Biochemist: The target is an SAF domain protein from Tissierellia, and the binder is a 75-residue minibinder. Every structure and every outcome we discuss is computed by a prediction model; no assay has measured any of it.

Target sequence, possibly one domain of the full protein: MLTMNGKLNELAEQGKYIKVAIVGAGKMGKGLINQMSRIKGMSPSLVVNRNIEKAVDAFLSAGIGQEDIVISNSLNKINYYLEKGKYIASEGYGHSNKG

Starting binder sequence: EEEEEEEEEEEELRLLREAEKEGRKKGYVAFMLELPAPDDDGYVYVLFIVNPDLVDEAEEAPEQVKKLFDRLASQ

The predicted pose of the binder on its target:
Amino acid sequence: MLTMNGKLNELAEQGKYIKVAIVGAGKMGKGLINQMSRIKGMSPSLVVNRNIEKAVDAFLSAGIGQEDIVISNSLNKINYYLEKGKYIASEGYGHSNKG
Amino acid sequence: EEEEEEEEEEEELRLLREAEKEGRKKGYVAFMLELPAPDDDGYVYVLFIVNPDLVDEAEEAPEQVKKLFDRLASQ
């Protein structure tokens, strides 16, 4: 248990995070994103919601700047921007090609 | 059965399942939790992509991360 918190801190210093993807940007989803953004070594990097503006708002409410948020429904682009340290808002897989 | 490239109506969840597969293909430990969200539409789905260096064995990762999250959520 102590080792997990210690490992998270070490990984955060190296820029290595547990990546988190969430489906659902309502009250519960936004709360989870806010909590996770406050945990060192954990990054809520992808939010999926039918209403794309709710997905973007979840990031904004957690204090993530608009310049760091990318909208994409393509797995290839999502993977690319995740590697760049961006935060991705998505509507889901079927609204674009299957990447 | 098949994840189908031809989607039903779970396009949002399908994206997470595909991300889960990609994470495992790249050597990450990936697992998903389903959390109740009664105020919204019943559920929130959370996928964790974890560097294997964080856990001793991949099968222990869901419990380790769940305990950590429960601990922090109770603060």
């Amino acid at each position: 248990m102590l080792t997990m918190n210690g490992k998270l801190n070490e990984l955060a210093e190296q820029g290595k995070y547990i990546k988190v993807a969430i489906v659902g940007a309502g009250k519960m989803g936004k709360g989870l994103i806010n909590q996770m953004s406050r945990i060192k070594g954990m990054s809520p990097s992808l939010v999926v919601n039918r209403n794309i503006e709710k997905a973007v708002d979840a990031f904004l409410s957690a204090g993530i700047g608009q310049e760091d948020i990318v909208i994409s429904n393509s797995l290839n682009k999502i993977n690319y921007y995740l590697e760049k340290g961006k935060y991705i808002a998505s509507e889901g897989y079927g609204h674009s090609n299957k990447g | 059965e098949e994840e189908e490239e031809e989607e039903e109506e779970e396009e949002e969840l399908r994206l997470l399942r595909e991300a889960e597969k990609e994470g495992r293909k790249k050597g990450y430990v990936a697992f998903m939790l389903e959390l109740p969200a009664p105020d919204d539409d019943g559920y929130v789905y959370v996928l964790f992509i974890v560097n294997p260096d964080l856990v001793d064995e991949a099968e222990e990762a869901p419990e380790q991360v769940k305990k950590l999250f429960d601990r922090l959520a109770s603060q």

Biochemist: The first mutant has three replacements: L to F at position 35 and L to F at position 47, both on binder strands, and Q to M at position 64 on the second helix. Do they reduce the binder's affinity for the target?

Structural biologist: No, predicted affinity seems steady, so the starting design stays the running best. L35 had rested against target L32, and F35 finds no steady partner. At 47 the backbone pairing with target A21 survives, while the side chain moves from A21 to V23. M64 trades target M4 for I39 and M42. My inference is that swapping one nonpolar contact for another leaves little net change.

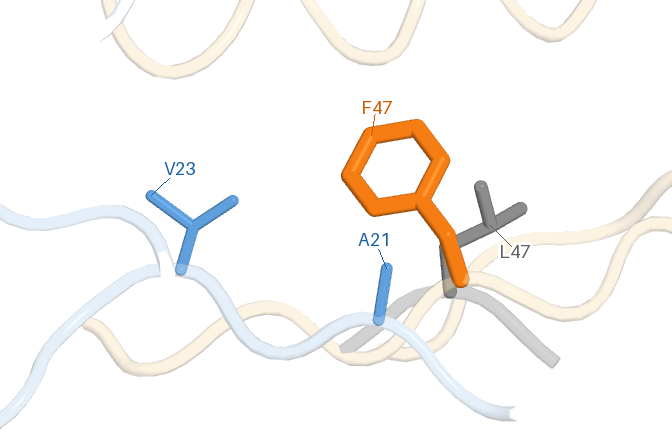
Binder L47F beside target A21 and V23, with the old side chain in gray, the new one in orange and the target's residues in blue. Dashes in these pictures mark polar contacts in a single prediction; a bond that most other predictions lack is treated as absent in the text.

Biochemist: Next, from the same start: L to I at position 16 on the first helix, P to W at position 36 on the first strand, and V to P at position 44 on the second strand. Claim: this mutant is a better binder than the running best. Agree or disagree?

Structural biologist: Disagree; it is predicted to bind far worse, and the start is kept. L16 touched target A21 and V23, and I16 keeps only V23. V44 had lain against M28, G29 and L32 of the target, whereas P44 has just a faint contact with V23. W36 gains nothing steady. The likely reason is lost nonpolar contact, though the three replacements can't be separated.

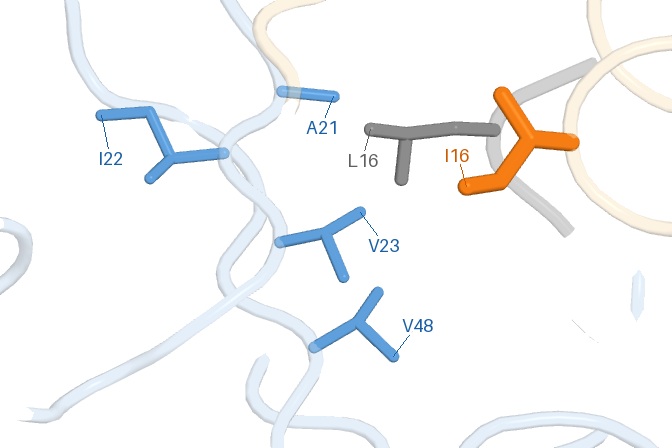
Binder L16I, with target A21, I22, V23 and V48.

Biochemist: Now E to I at position 22 and K to G at position 26, both late in the first helix, with Y to I at position 45 on the second strand. After these, how well does the binder bind?

Structural biologist: Probably about as well as before, so the start remains the running best. I22 reaches target L75, where E22 only grazed N79. Position 26 has no steady contact either way. Y45 paired with target V23 through its backbone and also covered it with its ring; I45 keeps the pairing and loses the side-chain contact. Perhaps the gain at 22 offsets that loss.

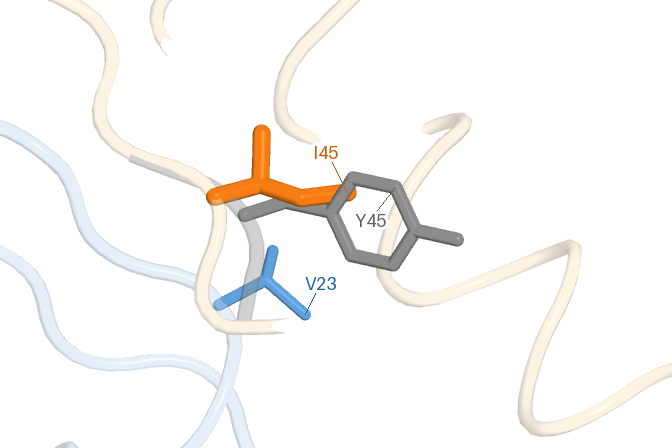
Binder Y45I, with target V23.

Biochemist: The next mutant takes L to F at position 15 on the first helix, plus L to E at position 54 and D to E at position 56 in the loop before the second helix. Do these replacements reduce affinity?

Structural biologist: No, predicted affinity seems to increase, and this mutant becomes the running best. F15 keeps L15's contacts with target V48, L75, I78, G92 and Y93 and adds N73. L54 sat on K7, L8, L11 and I18; E54 retains L11 and forms a salt bridge with K16. E56 still just brushes K7. A larger aromatic side chain at 15 and a negative charge near K16 both look plausible as reasons, but the gain belongs to the set.

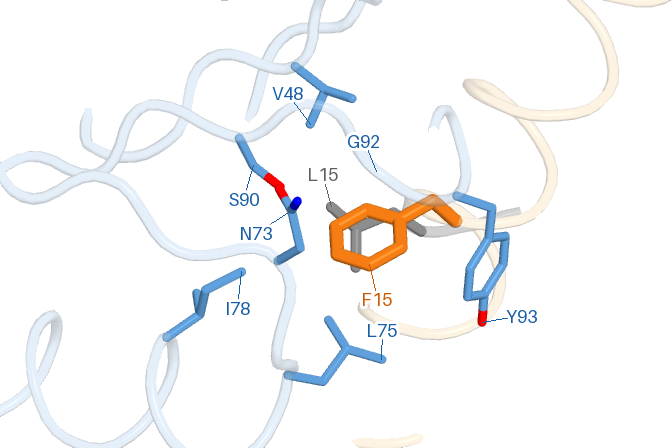
Binder L15F, with target V48, N73, L75, I78, S90, G92 and Y93.

Biochemist: Building on that: E to F at position 12 and F to A at position 15 on the first helix, with F to Y at position 69 on the second. Claim: this mutant binds better than the running best. Agree or disagree?

Structural biologist: Disagree; the prediction is that it binds worse, so the running best holds. A15 loses every steady contact F15 had. E12 had touched V23, V48, N49 and R50 and hydrogen-bonded to the backbone of R50; F12 only skims E91 and Y93. Y69 keeps M28 but not L32. The emptied nonpolar site at 15 is a reasonable suspect, with the other two changes confounding it.

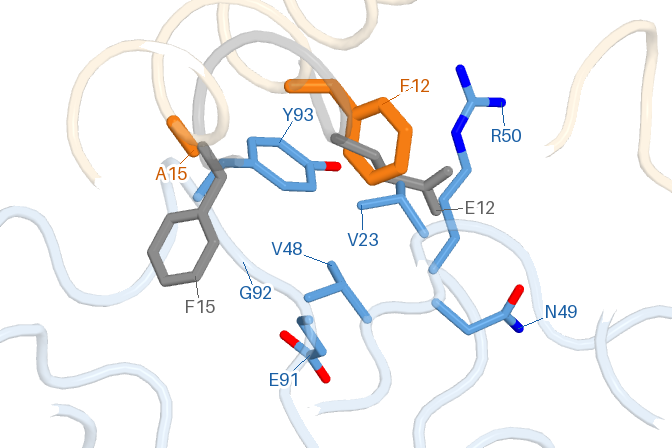
Binder E12F and F15A, with target V23, V48, N49, R50, E91, G92 and Y93.

Biochemist: Three neighbors on the first helix come next: E to D at position 11, F to D at position 15 and L to M at position 16. How well does this binder bind?

Structural biologist: Probably much less well than before, and it is not carried forward. The model settles on no reliable placement for this mutant, so there are no new contacts to compare. In the running best, E11 forms a salt bridge with target R50, F15 fills the site around L75 and Y93, and L16 covers A21 and V23. A charged D15 in that nonpolar site is the likeliest problem.

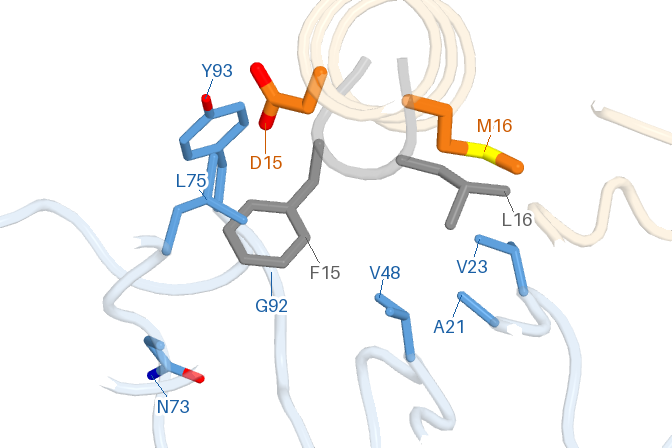
Binder F15D and L16M, laid onto the earlier design's pose, with target A21, V23, V48, N73, L75, G92 and Y93.

Biochemist: Next, A to Y at position 19 on the first helix, then Y to P at position 45 and F to V at position 48 on the second strand. Do they reduce affinity?

Structural biologist: No, affinity is predicted to increase, and this mutant is the new running best. A19 just grazed target L75. Y19 lies against L46, L75, I78, N79 and L82 and hydrogen-bonds to N79. P45 keeps both the backbone pairing and the contact with V23, while V48 has weaker contact than F48 had with I18 and V20. The broad new contact at 19 probably helps most, though nothing isolates it.

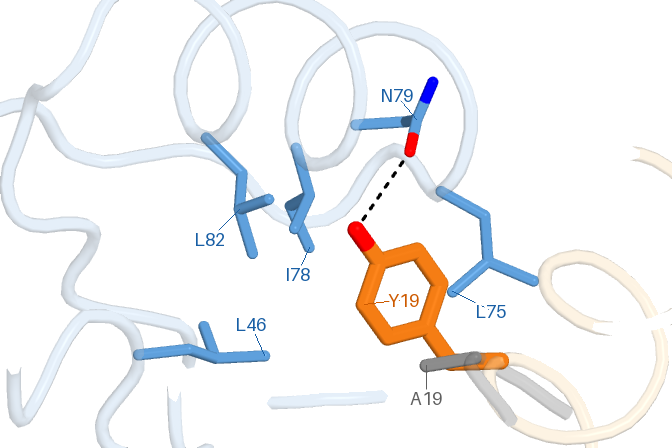
Binder A19Y, with target L46, L75, I78, N79 and L82.

Biochemist: From that design: K to R at position 26, at the end of the first helix, with A to V at position 58 and E to K at position 59 on the second. Claim: the mutant is a better binder than the running best. Agree or disagree?

Structural biologist: Disagree; it is predicted to bind far worse, and the running best stays. Yet R26 gains a hydrogen bond to target N76 and contact with N79, where K26 had only faint contact. Positions 58 and 59 touch nothing steadily before or after. These contacts don't explain the drop.

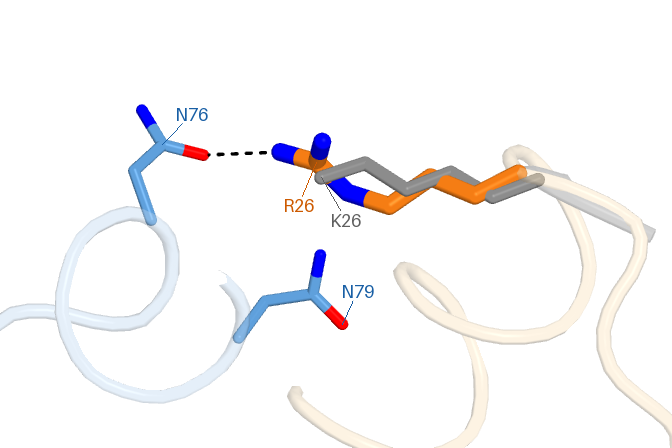
Binder K26R, with target N76 and N79.

Biochemist: Now E to P at position 9 on the first helix, with Q to W at position 64 and L to I at position 68 on the second. After these, how well does the binder bind?

Structural biologist: Probably far less well than before, so nothing carries over. The mutant's placement can't be trusted. Before the change, E9 grazed target V23, Q64 touched M4 and hydrogen-bonded to K7, and L68 made light contact with L8, I39 and M42. Proline is a poor fit within a helix, which may be the trouble, but the bulky W64 could matter too.

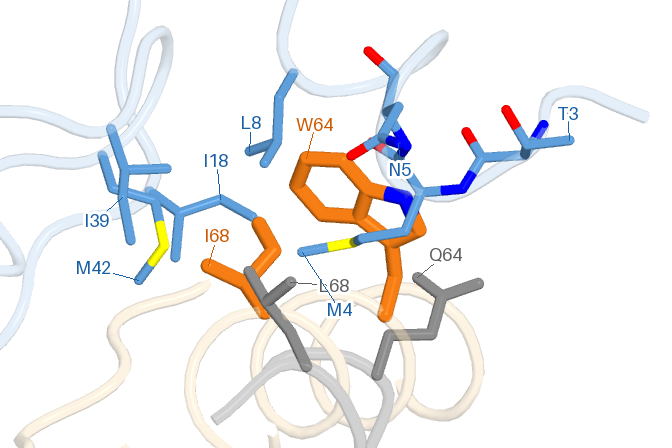
Binder Q64W and L68I, laid onto the earlier design's pose, with target T3, M4, N5, L8, I18, I39 and M42.

Biochemist: Next: E to K at position 12 on the first helix, P to L at position 45 on the second strand, and A to I at position 61 on the second helix. Do they reduce affinity?

Structural biologist: Yes, affinity is predicted to fall sharply, and the running best is unchanged. E12 touched V48 and N49 and hydrogen-bonded to the backbone of R50; K12 touches only V23. L45 keeps P45's pairing and contact with V23, and I61 even gains M4 and I18. Y19 also loses its hydrogen bond to N79. The changes at 12 and 19 are suspects, not proven causes.

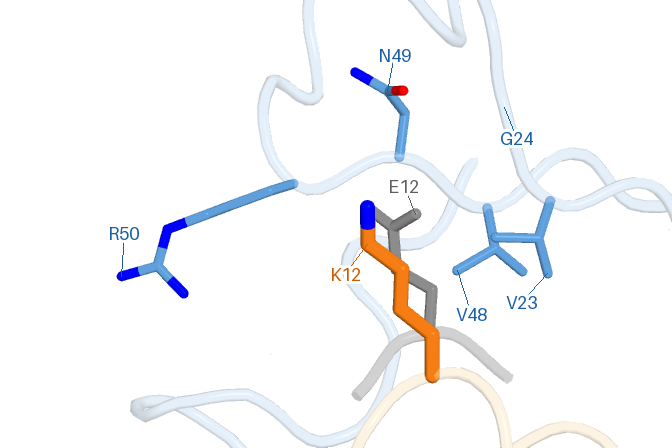
Binder E12K, with target V23, G24, V48, N49 and R50.

Biochemist: The next mutant has D to K at position 40 in a loop, I to L at position 49 on the second strand, and E to D at position 54 in the later loop. Claim: it binds better than the running best. Agree or disagree?

Structural biologist: Disagree; the prediction is far worse, and the running best is kept. The direct contacts hardly change: K40 still touches M28, L49 keeps its backbone pairing with K19, and D54 stays on K16 and adds a salt bridge. Elsewhere, E8 loses its salt bridge with R50 while E11 gains one. The contacts leave the size of the drop unexplained.

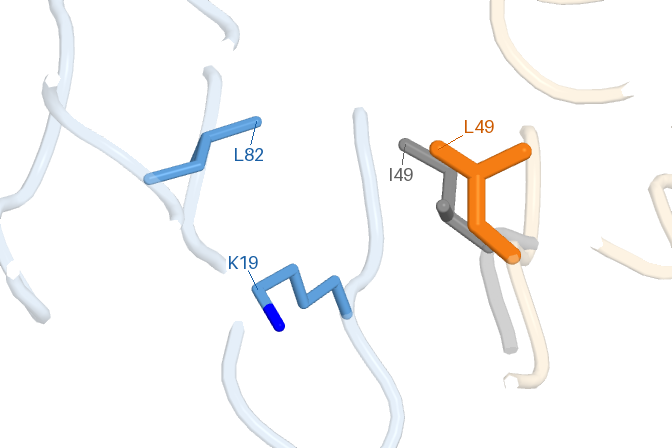
Binder I49L, with target K19 and L82.

Biochemist: Now E to R at position 4 and E to Q at position 11 on the first helix, with E to D at position 54 again. How well does this one bind?

Structural biologist: Probably about as well as before, so the running best stays. Position 4 touches nothing steadily in either version. E11 grazes Y93 and K98, and Q11 grazes Y93 and H95. D54 again holds K16 with a salt bridge. Keeping the negative charge at 54 fits the steady result.

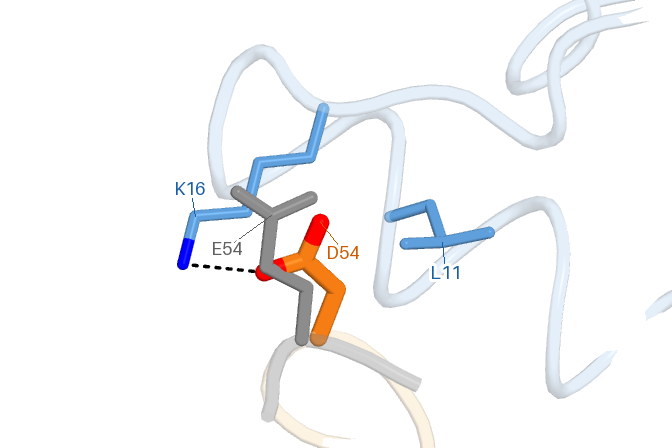
Binder E54D, with target L11 and K16.

Biochemist: Next, E to R at position 12 and E to M at position 18 on the first helix, and V to E at position 55 in the loop before the second. Do these reduce affinity?

Structural biologist: Yes, markedly, by prediction, and the mutant is dropped. It has no dependable modelled placement. The running best has E12 at V48, N49 and the backbone of R50, E18 against L75, and V55 against K7 and L11. Putting a charge at 55, beside nonpolar L11, may hurt, but the three can't be told apart.

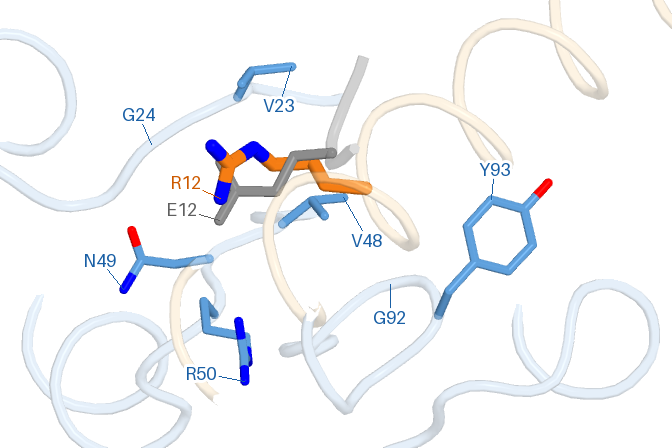
Binder E12R, laid onto the earlier design's pose, with target V23, G24, V48, N49, R50, G92 and Y93.

Biochemist: Then P to I at position 36 on the first strand, P to L at position 38 in the following loop, and I to E at position 49 on the second strand. Claim: this mutant is a better binder than the running best. Agree or disagree?

Structural biologist: Disagree; it is predicted to bind far worse, and the running best stands. Again the model gives no trustworthy placement. P36 had slight contact with L32, P38 lay against G31, L32 and Q35, and I49 paired with K19 through its backbone. Replacing nonpolar I49 with a charged residue is one possible cause among three.

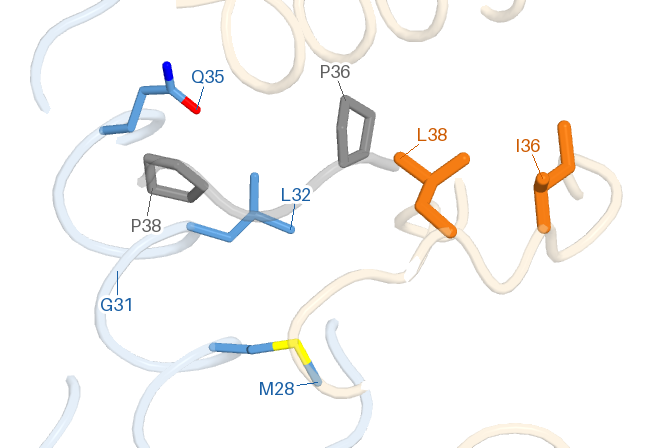
Binder P38L and P36I, laid onto the earlier design's pose, with target M28, G31, L32 and Q35.

Biochemist: Back to the first helix: E to D at position 12, R to K at position 14 and E to V at position 18. After these, how well does the binder bind?

Structural biologist: Probably much less well than before, so the running best is retained. D12 touches V23 but gives up V48, N49 and the hydrogen bond to R50's backbone. K14 has firmer contact with Y93 than R14 had, and V18 keeps L75 and adds Y93. With losses and gains mixed, the contacts don't account for so large a drop.

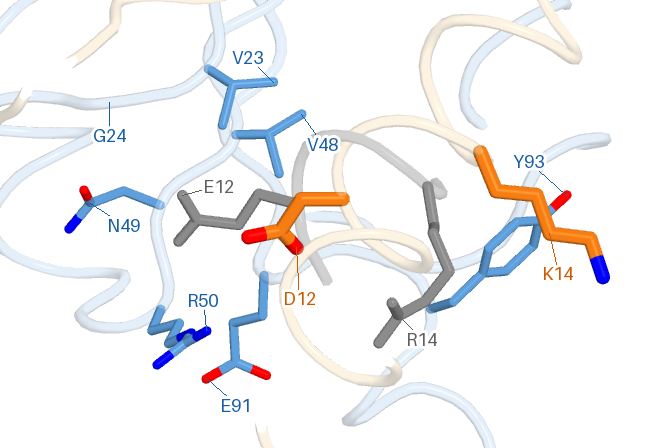
Binder E12D and R14K, with target V23, G24, V48, N49, R50, E91 and Y93.

Biochemist: One more set: E to R at position 9 and E to G at position 12 on the first helix, with D to G at position 40 in the loop. Do they reduce affinity?

Structural biologist: No, predicted affinity seems steady, and the running best is not replaced. R9 grazes V23 just as E9 did. G12 has only faint contact with V23 and V48, and G40 loses M28. E8 now hydrogen-bonds to the backbone of R50, and E11 forms a salt bridge with it, which may compensate for what E12 gave.

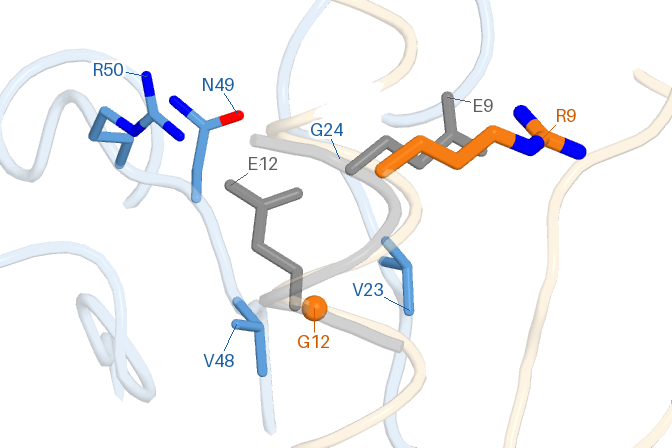
Binder E12G and E9R, with target V23, G24, V48, N49 and R50.

Biochemist: Which design is the overall best, and what does this target want from a binder?

Structural biologist: The best is the mutant that brought in Y19, P45 and V48 on top of F15, E54 and E56. It is predicted to bind far better than the start.

Final binder sequence: EEEEEEEEEEEELRFLREYEKEGRKKGYVAFMLELPAPDDDGYVPVLVIVNPDEVEEAEEAPEQVKKLFDRLASQ

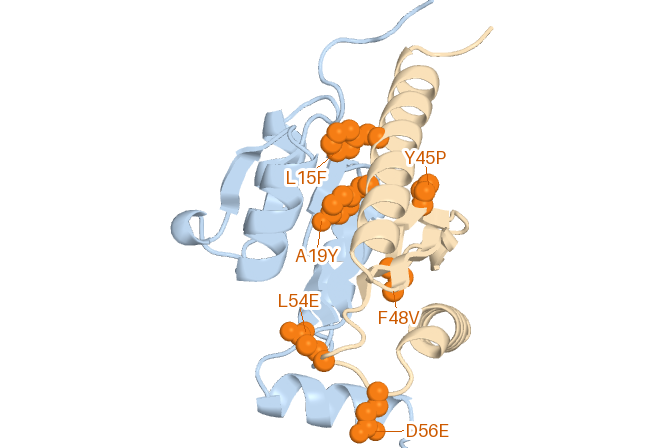
The whole final complex, with the target in pale blue, the binder in pale orange, and side chains that differ from the start as orange spheres.

Structural biologist: The predictions favor a first helix with large, nonpolar or aromatic side chains facing the target. Position 15 is the clearest case: F, near V48, L75, I78 and Y93, came in with a gain, while A and D both came with losses. Y19 extends that contact to L46 and L82 and adds a hydrogen bond to N79. L16 covers A21 and V23, and both mutants that changed it fared far worse, always in company.

On the second strand, backbone pairing with V23, A21 and K19 recurs. Position 45 keeps its pairing as Y, I, P or L, so its side chain looks less decisive. I49 is best left alone, since L and E there both sat in much weaker mutants.

In the loop before the second helix, an acidic residue at 54 suits K16, and E or D serves. V55 fits K7 and L11. On the second helix, F69 offers a nonpolar face to L32, M36 and M42.

Position 12 needs caution: F, K, R and D all came with losses, yet G came with none, so E12's contacts seem useful but replaceable. Avoid charge in the nonpolar site at 15, and be wary of proline at position 9 or 44. Most replacements were tested in groups, so these remain leads rather than rules.